# Reading a Binder Interface on YxeO, One Change at a Time

The target is the putative amino-acid import ATP-binding protein YxeO, from bacteria.

Target sequence: MLEIKNLSKKFGNQQVLDHISLKIEKGKVIAVIGPSGTGKSTLLRCINVLERPEKGTIQLDDQIFDYEKLSKADIQVLRTRTSMVFQNSNLYRNKTALENITTPLTLVKKMPKEEADKIALDLLEKVGVLEKKDAYPETLSGGEKQRVGIARALAVNPDIILFDEPTSALDPELVAGVLDVIKDLAKQHTTMLIVTHEMKFAKNVADEVVFMEGGHIVEMGLAQEVFENPKEERTRQFLSKNNE

Starting binder, the first parent sequence: MTEDEKLIEDMVENYLDNVEQAPEEDEDEMAEHAEDYIEAELPGLDEELFDRIFRRIMRRRRQ

Predicted structure:
């Protein structure tokens, strides 16, 4: 179980997140939707401590972390128990698909290479890229690169995976393959927080949906309820323009 | 290139591809952001390799 309370983040004088509170139950999928520039990606980056919020707490099971008082050890826990999948795959260009997955296992977890290879091969099969294990990223499609990135994020066995618009940079014909991998992870009860503009995917795959605007959560609830019977006028307006 | 040099170059280029420019960043904020990025990507990376990546990021950001 992951719970964020009163998370606030500024960049210079601009308040980007303003007292965000959100609870994610283990094995559940939360989709975050809303207009561009409303703090959705910043929320994910604060959770993983890629950005440092000025206020708020995060609870991971029975551990509570205060972002104003994080020690080095606290930050390490947050970073190892969460994984991010970015809009760009961010694969290591000079490493093969297999090596992109094994690198964090061998360098961070100090895992023997033979053990890391077994894990990475299994994950490449799960994401449908096994036959290209020895390929470098320049020879992979954007969809294949993204699926390798998902495998890399899974390899470290995080409590939660944070997806930051995982299909937004892909040509349309490649989107379905990536979404199918995420859908399979949802069926396996992987805990995920997903920022996405794929509204049909959010409606049909997420357990809950959060609509964010202006650095605030405007509305949240069961995915079907938010999409079919939104309570807030701003939610209704957003969905009518983007739910085609 | 050595395996270390390959990783350093890849980490630096990935960082720069993902950096949003902030008009008010000072040297301390840039350093913190770079350190946070490296630790988030490879938590607990050996100090020598960490320092090499960090210094190259800082050099590239300053031009």
């Amino acid at each position: 179980m992951l719970e964020i309370k009163n998370l606030s983040k500024k960049f210079g004088n601009q308040q980007v997140l303003d007292h965000i509170s959100l609870k994610i139950e283990k094995g559940k999928v939360i989709a975050v939707i809303g207009p561009s520039g409303t703090g959705k990606s910043t929320l994910l980056r604060c959770i993983n401590v890629l950005e440092r919020p000025e206020k708020g707490t995060i609870q991971l099971d029975d551990q509570i972390f205060d972002y104003e008082k994080l020690s080095k050890a606290d930050i390490q826990v947050l970073r190892t128990r969460t994984s991010m999948v970015f809009q760009n795959s961010n694969l290591y260009r000079n490493k093969t698909a297999l090596e992109n997955i094994t690198t964090p296992l061998t360098l961070v977890k100090k895992m023997p290479k033979e053990e890391a290879d077994k894990i990475a091969l299994d994950l490449l099969e799960k994401v449908g890229v096994l036959e290209k294990k020895d390929a470098y990223p320049e020879t992979l499609s954007g969809g294949e690169k993204q699926r390798v990135g998902i495998a890399r994020a899974l390899a470290v066995n995080p409590d939660i995976i944070l997806f930051d618009e995982p299909t937004s940079a892909l040509d349309p014909e490649l989107v379905a393959g990536v979404l199918d991998v995420i859908k399979d992870l949802a069926k396996q009860h992987t805990t995920m927080l997903i920022v996405t503009h794929e509204m049909k995917f959010a409606k049909n795959v997420a357990d809950e949906v959060v609509f964010m605007e202006g650095g605030h959560i405007v509305e949240m609830g069961l995915a079907q309820e938010v999409f079919e019977n939104p309570k807030e006028e701003r939610t209704r307006q957003f969905l009518s323009k983007n739910n085609e | 290139m050595t395996e270390d040099e390959k990783l350093i170059e890849d980490m630096v280029e990935n960082y720069l591809d993902n950096v949003e420019q902030a008009p008010e960043e000072d040297e301390d904020e840039m350093a913190e952001h770079a350190e946070d990025y490296i630790e988030a990507e490879l938590p607990g990376l050996d100090e020598e390799l960490f320092d090499r990546i960090f210094r190259r990021i800082m050099r590239r950001r300053r031009q």

Every structure and every outcome below is computed; no experiment has tested any of them.

## The two helices near Arg52, Tyr92 and Arg79

In the parent sequence, Gln21 near the end of helix 1 has no steady contact with the target. Glu32 on helix 2 packs against the target's Arg52 and forms a salt bridge with it. What happens with Q21E + E32Q?

Predicted binding is improved, and both changes carry forward. Gln32 still packs on Arg52 but no longer has the salt bridge, while Glu21 finds no steady partner. The contacts alone don't explain the gain, and the two changes can't be separated. At least in this pairing, the lost salt bridge appears affordable.

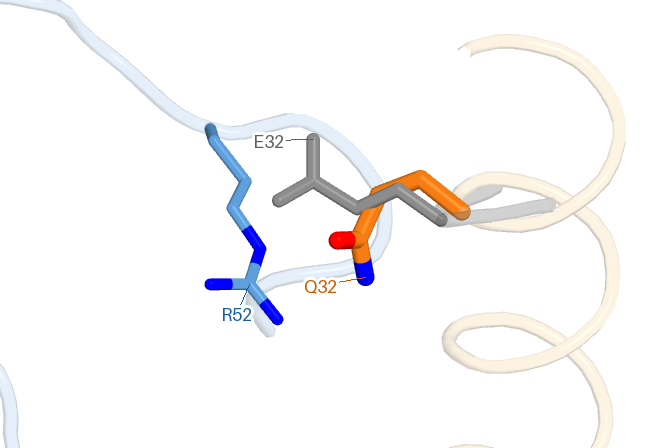
Close-up of E32Q with the target's Arg52; the old side chain is gray, the new one orange and the target residue blue. These views use one predicted model apiece and draw its polar contacts as dashes; the discussion ignores those that don't recur across predictions.

Leu7 on helix 1 packs on the target's Tyr92, and Glu13, two turns along, only grazes Arg93. How does L7A + E13Q fare?

The mutant ranks far lower, so the parent sequence stays. The model no longer settles on a reliable placement, which leaves no new contacts to read. Alanine offers Tyr92 much less nonpolar surface than leucine, a likely contributor, though E13Q may share the blame.

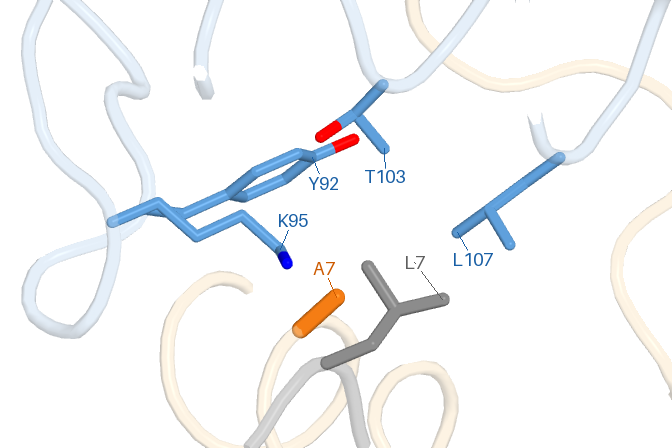
Close-up of L7A with the target's Tyr92, Lys95, Thr103 and Leu107.

Asp36 on helix 2 forms salt bridges with two target arginines, Arg52 and Arg79, and packs on Arg79. Glutamine is similar in character but uncharged. What does D36Q do?

Predicted affinity decreases sharply, and the change is dropped. The complex loses its well-defined pose. Because this is a single change, the effect belongs to position 36, and the probable reason is the loss of a negative charge facing two positive ones.

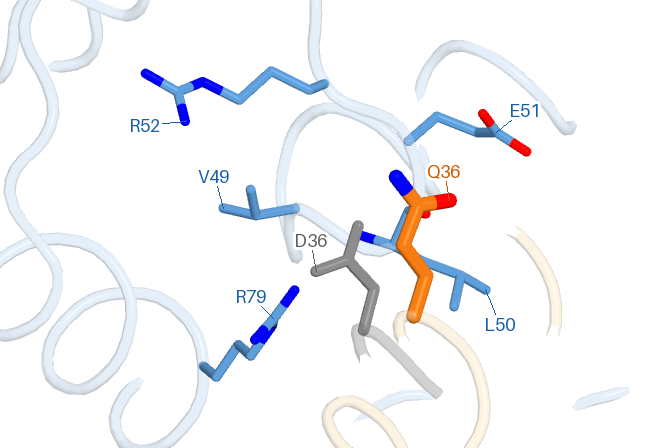
Close-up of D36Q with the target's Val49, Leu50, Glu51, Arg52 and Arg79.

## The Leu42 loop and the Arg79 contact

Leu42, in the loop after helix 2, packs on the target's Pro104 and Val108. Glu13 still only grazes Arg93. Does E13N + L42M matter?

Predicted binding is essentially unchanged, and the parent sequence is kept. Met42 holds both old contacts and adds Tyr92, Asn13 packs on Arg93, and the binder's Leu49 now reaches Leu107. Methionine is also nonpolar, which may be why it is tolerated here. The extra contacts bring no visible gain.

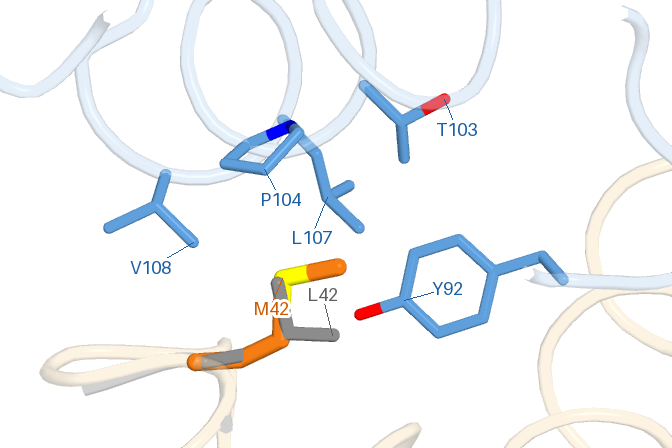
Close-up of L42M with the target's Tyr92, Thr103, Pro104, Leu107 and Val108.

Glu39 on helix 2 packs on the target's Arg79 without a salt bridge. What if the acid is one carbon shorter, as in E39D?

The mutant is superior by the score and becomes the parent sequence. Asp39 keeps the packing and adds a salt bridge with Arg79. The shorter acid seems to suit this spot better, an inference that rests on a single change.

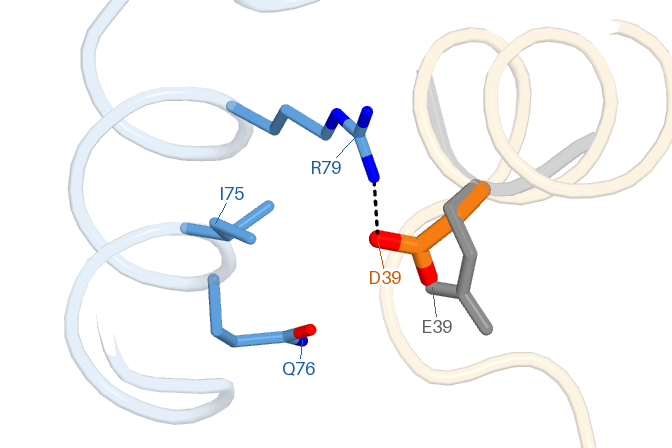
Close-up of E39D with the target's Ile75, Gln76 and Arg79.

Asp17 on helix 1 forms a salt bridge with the target's Arg93, and Leu42 packs on Pro104 and Val108. What should we expect from D17E + L42M?

There is no real difference in rank, and neither change is kept. Glu17 preserves the salt bridge, as its matching charge would allow. Met42 again adds Tyr92, while the neighboring Pro43 loses its contact with Val108.

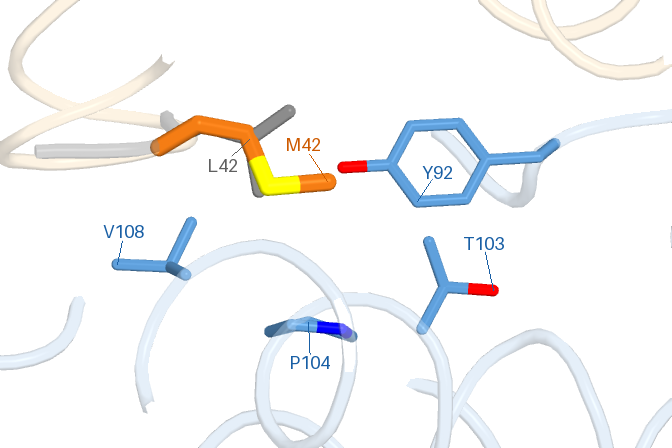
Close-up of L42M with the target's Tyr92, Thr103, Pro104 and Val108.

Now take E21Q + Q32E + D39E + L42M. The first three restore starting residues. Beforehand, Glu21 has no steady contact, Gln32 grazes Arg52, Asp39 packs on and pairs with Arg79, and Leu42 sits on Pro104 and Val108. Where does this mutant land?

It ranks far below the parent sequence, which remains in place. Glu32 regains its salt bridge with Arg52, but Glu39 only packs on Arg79. Met42 adds Tyr92, Leu49 gains Leu107, and Pro43 loses Val108. The missing Arg79 salt bridge may contribute, yet the contacts don't account for so large a drop.

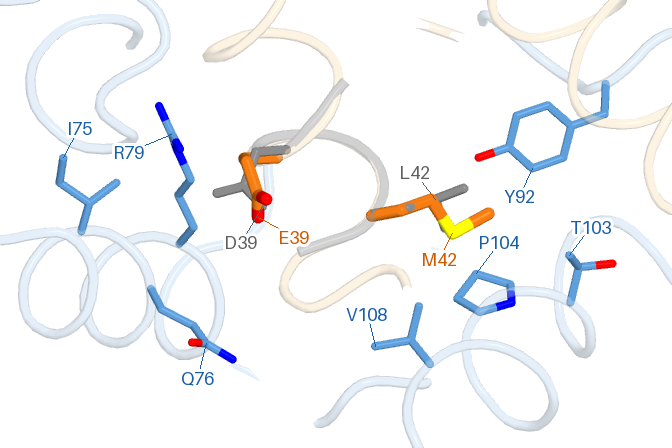
Close-up of L42M and D39E with the target's Ile75, Gln76, Arg79, Tyr92, Thr103, Pro104 and Val108.

## Helix 1 and the loop that follows it

Leu7 packs on Tyr92, Glu13 grazes Arg93, Asp17 pairs with Arg93, and Glu41 on helix 2 lightly touches Phe86 and Tyr92. Can the binder absorb L7I + E13I + D17E + E41Q?

Predicted binding is greatly reduced, and all four changes are set aside. With no dependable pose, there are no new contacts to compare. Isoleucine is as nonpolar as leucine but differently shaped, which might matter against Tyr92; four simultaneous changes leave that open.

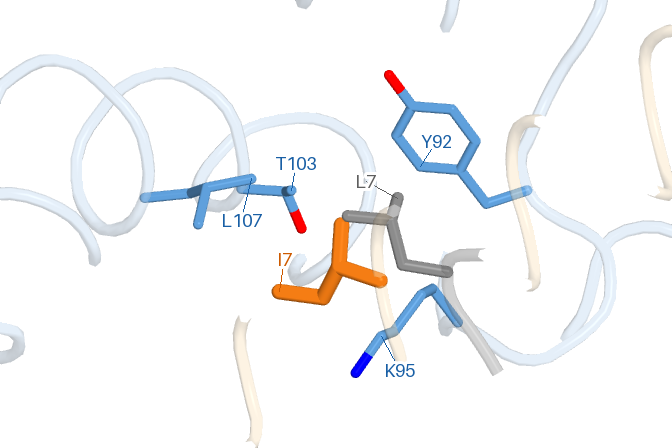
Close-up of L7I with the target's Tyr92, Lys95, Thr103 and Leu107.

Ala22, in the loop between the helices, has no steady target contact. Would a large aromatic side chain, A22Y, find one?

It does, but the mutant ranks about level with the parent sequence, which is retained. Tyr22 packs on the target's Phe11, a plausible pairing of two aromatic rings. A new contact need not improve the predicted outcome.

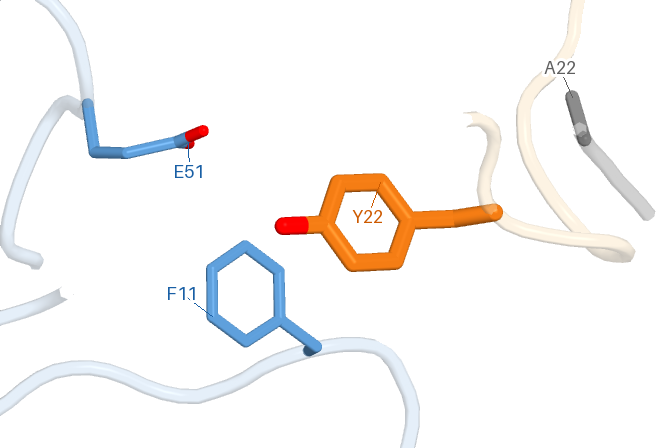
Close-up of A22Y with the target's Phe11 and Glu51.

Position 42 can also lose its flexible side chain. With Glu13 grazing Arg93 and Leu42 packed on Pro104 and Val108, what does E13Y + L42P do?

The mutant is far inferior by the score, and the parent sequence stands. The whole pose shifts. Pro42 merely brushes Leu107 and Val108, and Tyr13 does no more with Arg93. Asn18 and Glu20 pick up contacts, but Glu3 loses its salt bridge with Lys95, Asp10 its packing on Asn94, and Asn14 its hydrogen bond to the backbone of Leu91. Proline's smaller, rigid side chain probably fills the site less well, though E13Y is not excluded as a cause.

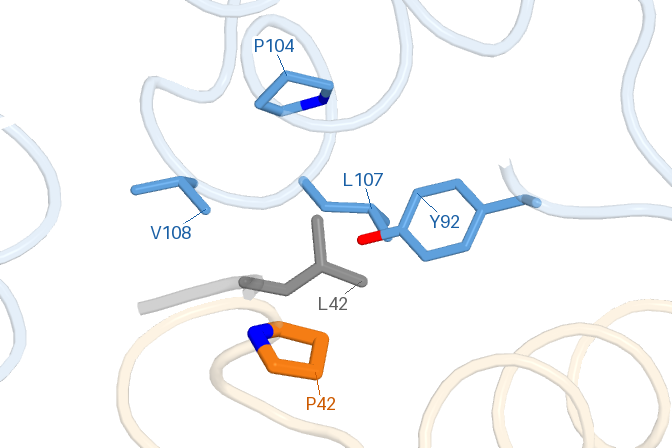
Close-up of L42P with the target's Tyr92, Pro104, Leu107 and Val108.

Consider K6R + L7M + D10N + D36M. Lys6 packs on the target's Asn94 and Leu7 on Tyr92. Asp10 packs on Tyr92, Arg93 and Asn94, with hydrogen bonds to Asn94 and to the backbone of Arg93 and Asn94. Asp36 pairs with Arg52 and Arg79. What survives?

Predicted affinity falls steeply, no trustworthy pose remains, and nothing carries forward. Removing the charge at position 36 is a likely factor, since D36Q alone is costly. The other three changes can't be judged from this mutant.

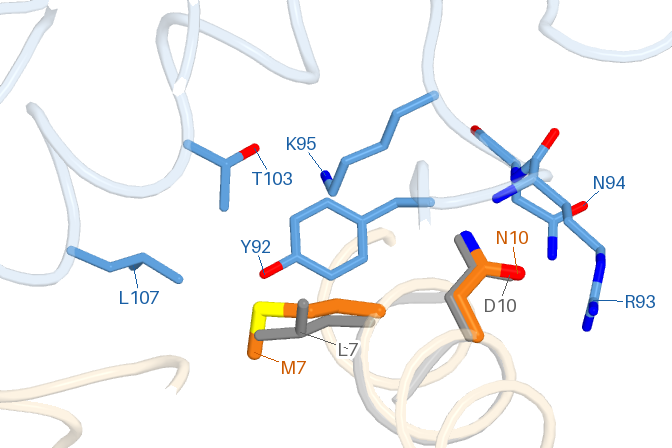
Close-up of D10N and L7M, laid onto the earlier design's pose, with the target's Tyr92, Arg93, Asn94, Lys95, Thr103 and Leu107.

## From Arg45 and Glu51 across to Tyr92

Asn18 on helix 1 forms a hydrogen bond with the target's Asn90. What does N18Y give up, and what might it find?

The mutant ranks higher and becomes the parent sequence. Tyr18 gives up the bond to Asn90 and packs on Arg45 and Phe86, while His33 gains a hydrogen bond to Glu51. The larger aromatic surface is a reasonable explanation for the improvement.

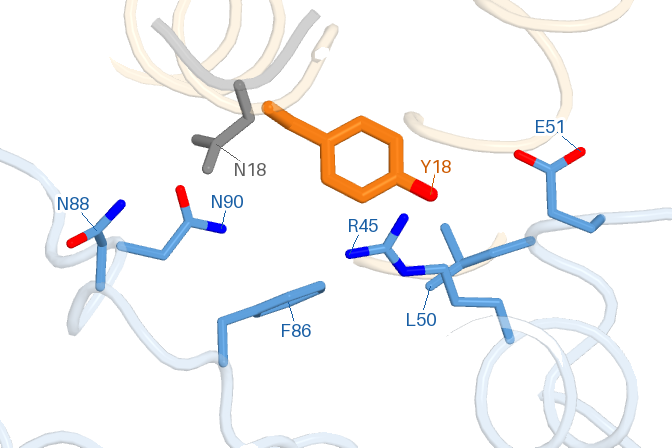
Close-up of N18Y with the target's Arg45, Leu50, Glu51, Phe86, Asn88 and Asn90.

In this parent sequence, Leu7 packs on both Tyr92 and Lys95, and Glu13 grazes Arg93. How does L7H + E13R compare?

Predicted binding drops by a wide margin, and the changes are discarded. His7 keeps both contacts, but Arg13 lies against Arg93, where like charges should repel. The pose also shifts: Tyr15 and Tyr18 gain contacts, while the bonds from Glu3 to Lys95, Asn14 to the backbone of Leu91, and His33 to Glu51 disappear.

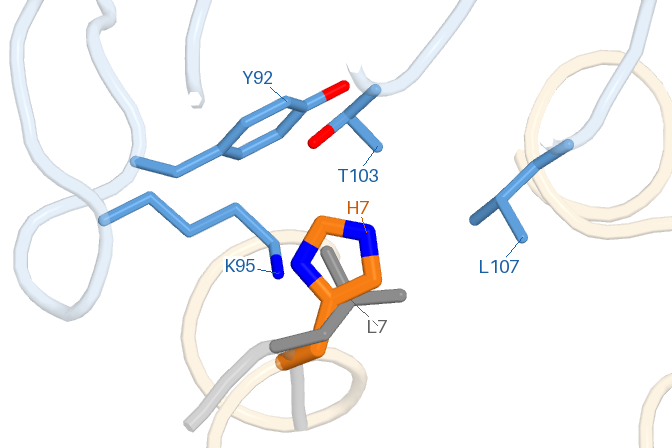
Close-up of L7H with the target's Tyr92, Lys95, Thr103 and Leu107.

Leu16 on helix 1 has no steady target contact. Does L16F change anything?

Hardly: the score is about the same, and the parent sequence is kept. Phe16 doesn't reach the target either, which fits the flat result.

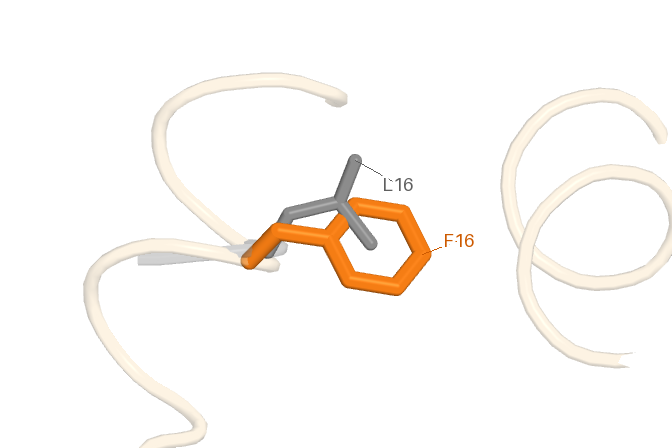
Close-up of L16F, with no target residue close enough to be drawn.

With Tyr18 in place, A22Y can be asked again, starting from an Ala22 that still touches nothing steadily. Is the answer different?

The contacts are, but the rank is not, and Ala22 stays. Tyr22 packs on Phe11 and now also forms a hydrogen bond with Glu51, without a measurable shift in the prediction.

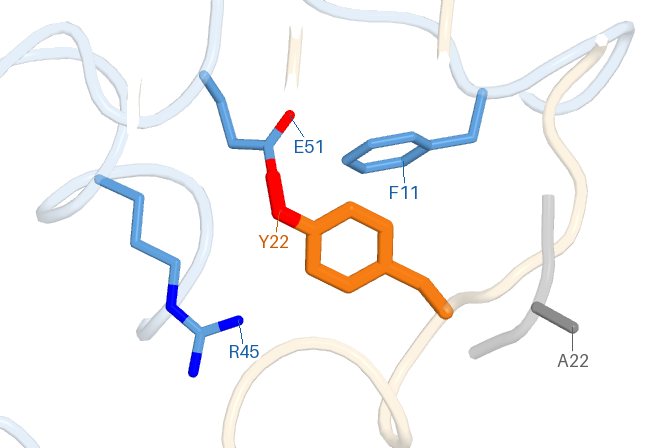
Close-up of A22Y, the old binder laid onto the new pose, with the target's Phe11, Arg45 and Glu51.

What about Y15F + A22Y + H33R + A40V? Tyr15 and Ala22 have no steady contact, His33 is hydrogen-bonded to Glu51, and Ala40 on helix 2 packs on Leu50 and Arg79.

Predicted affinity increases, and all four changes enter the parent sequence. Tyr22 packs on Phe11 and hydrogen-bonds with Arg45 and Glu51; Arg33 forms a salt bridge with Glu51; Val40 adds Asn48 to its packing. Tyr18 trades Arg45 for Leu50, Asp39 gains a hydrogen bond to Gln76, and so does the backbone of Gly44. Opposite charges at Arg33 and Glu51 offer one plausible reason, but the gain belongs to the set.

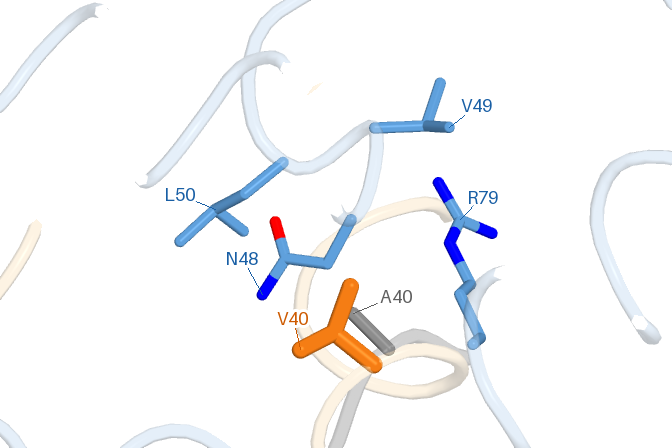
Close-up of A40V with the target's Asn48, Val49, Leu50 and Arg79.

Finally for this stretch, Glu13 grazes Arg93 and Leu42 packs on Pro104 and Val108. Does E13H + L42F do more?

By contacts, yes; by rank, no. The prediction is about even, and the parent sequence stays. Phe42 spreads over Tyr92, Thr103, Pro104, Leu107 and Val108, His13 packs on and hydrogen-bonds with Arg93, and Glu41 bonds to Tyr92. Met11 loses Tyr92, which may offset part of this.

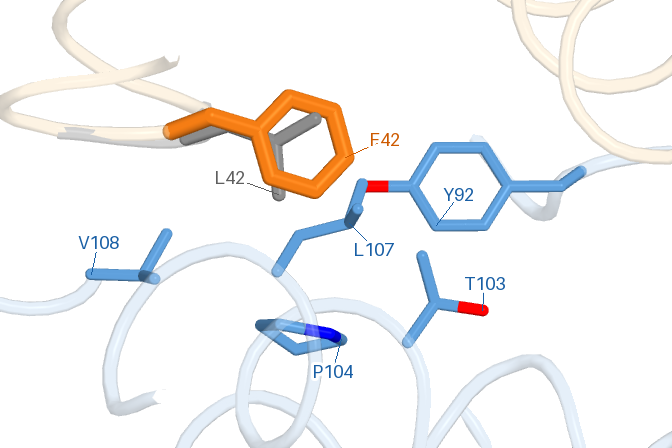
Close-up of L42F with the target's Tyr92, Thr103, Pro104, Leu107 and Val108.

## The whole interface

The best design overall is the parent sequence completed by Y15F + A22Y + H33R + A40V. It also carries Q21E, E32Q, E39D and N18Y, and it ranks far above the starting binder in the predictions.

Final binder: MTEDEKLIEDMVENFLDYVEEYPEEDEDEMAQRAEDYIDVELPGLDEELFDRIFRRIMRRRRQ

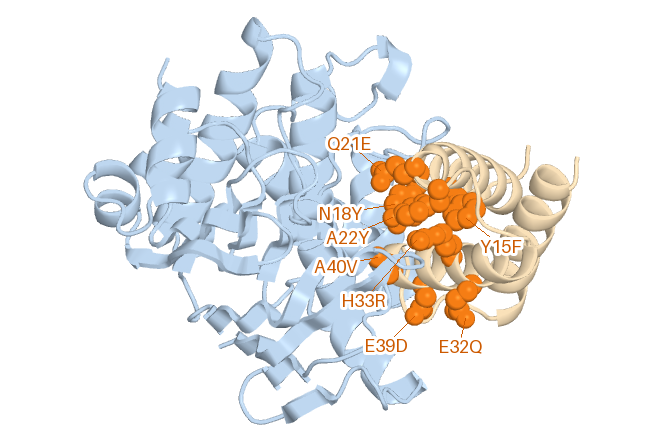
The whole final complex, target pale blue and binder pale orange, with side chains that differ from the start shown as orange spheres.

## What this target wants from a binder

The clearest request is for negative charge near the target's Arg52 and Arg79. The predictions favor Asp at position 36, where neutral Gln alone is costly, and Asp rather than Glu at position 39. Not every acid matters equally: Gln32 is acceptable beside Arg52 in the best design.

Position 18 favors an aromatic side chain, Tyr over Asn. Around it, Tyr22, Arg33 and Val40 belong to a favorable set with Phe15, but their separate worth is unknown; A22Y alone is neutral twice.

Leu7 is best kept against Tyr92 and Lys95. Mutants with Ala, Ile, Met or His there all rank far lower, though each carries other changes. Position 42 accepts Leu, Met or Phe over Pro104 and Val108 in paired mutants; Pro is a doubtful choice.

Position 13 is less certain. Asn and His appear in neutral pairs, while Gln, Ile, Tyr and Arg appear only in mutants that fall far. Placing Arg beside the target's Arg93 is sensibly avoided.

Above all, the predictions favor protecting the charged contacts at position 36 before seeking new ones, because added contacts often leave the rank unchanged.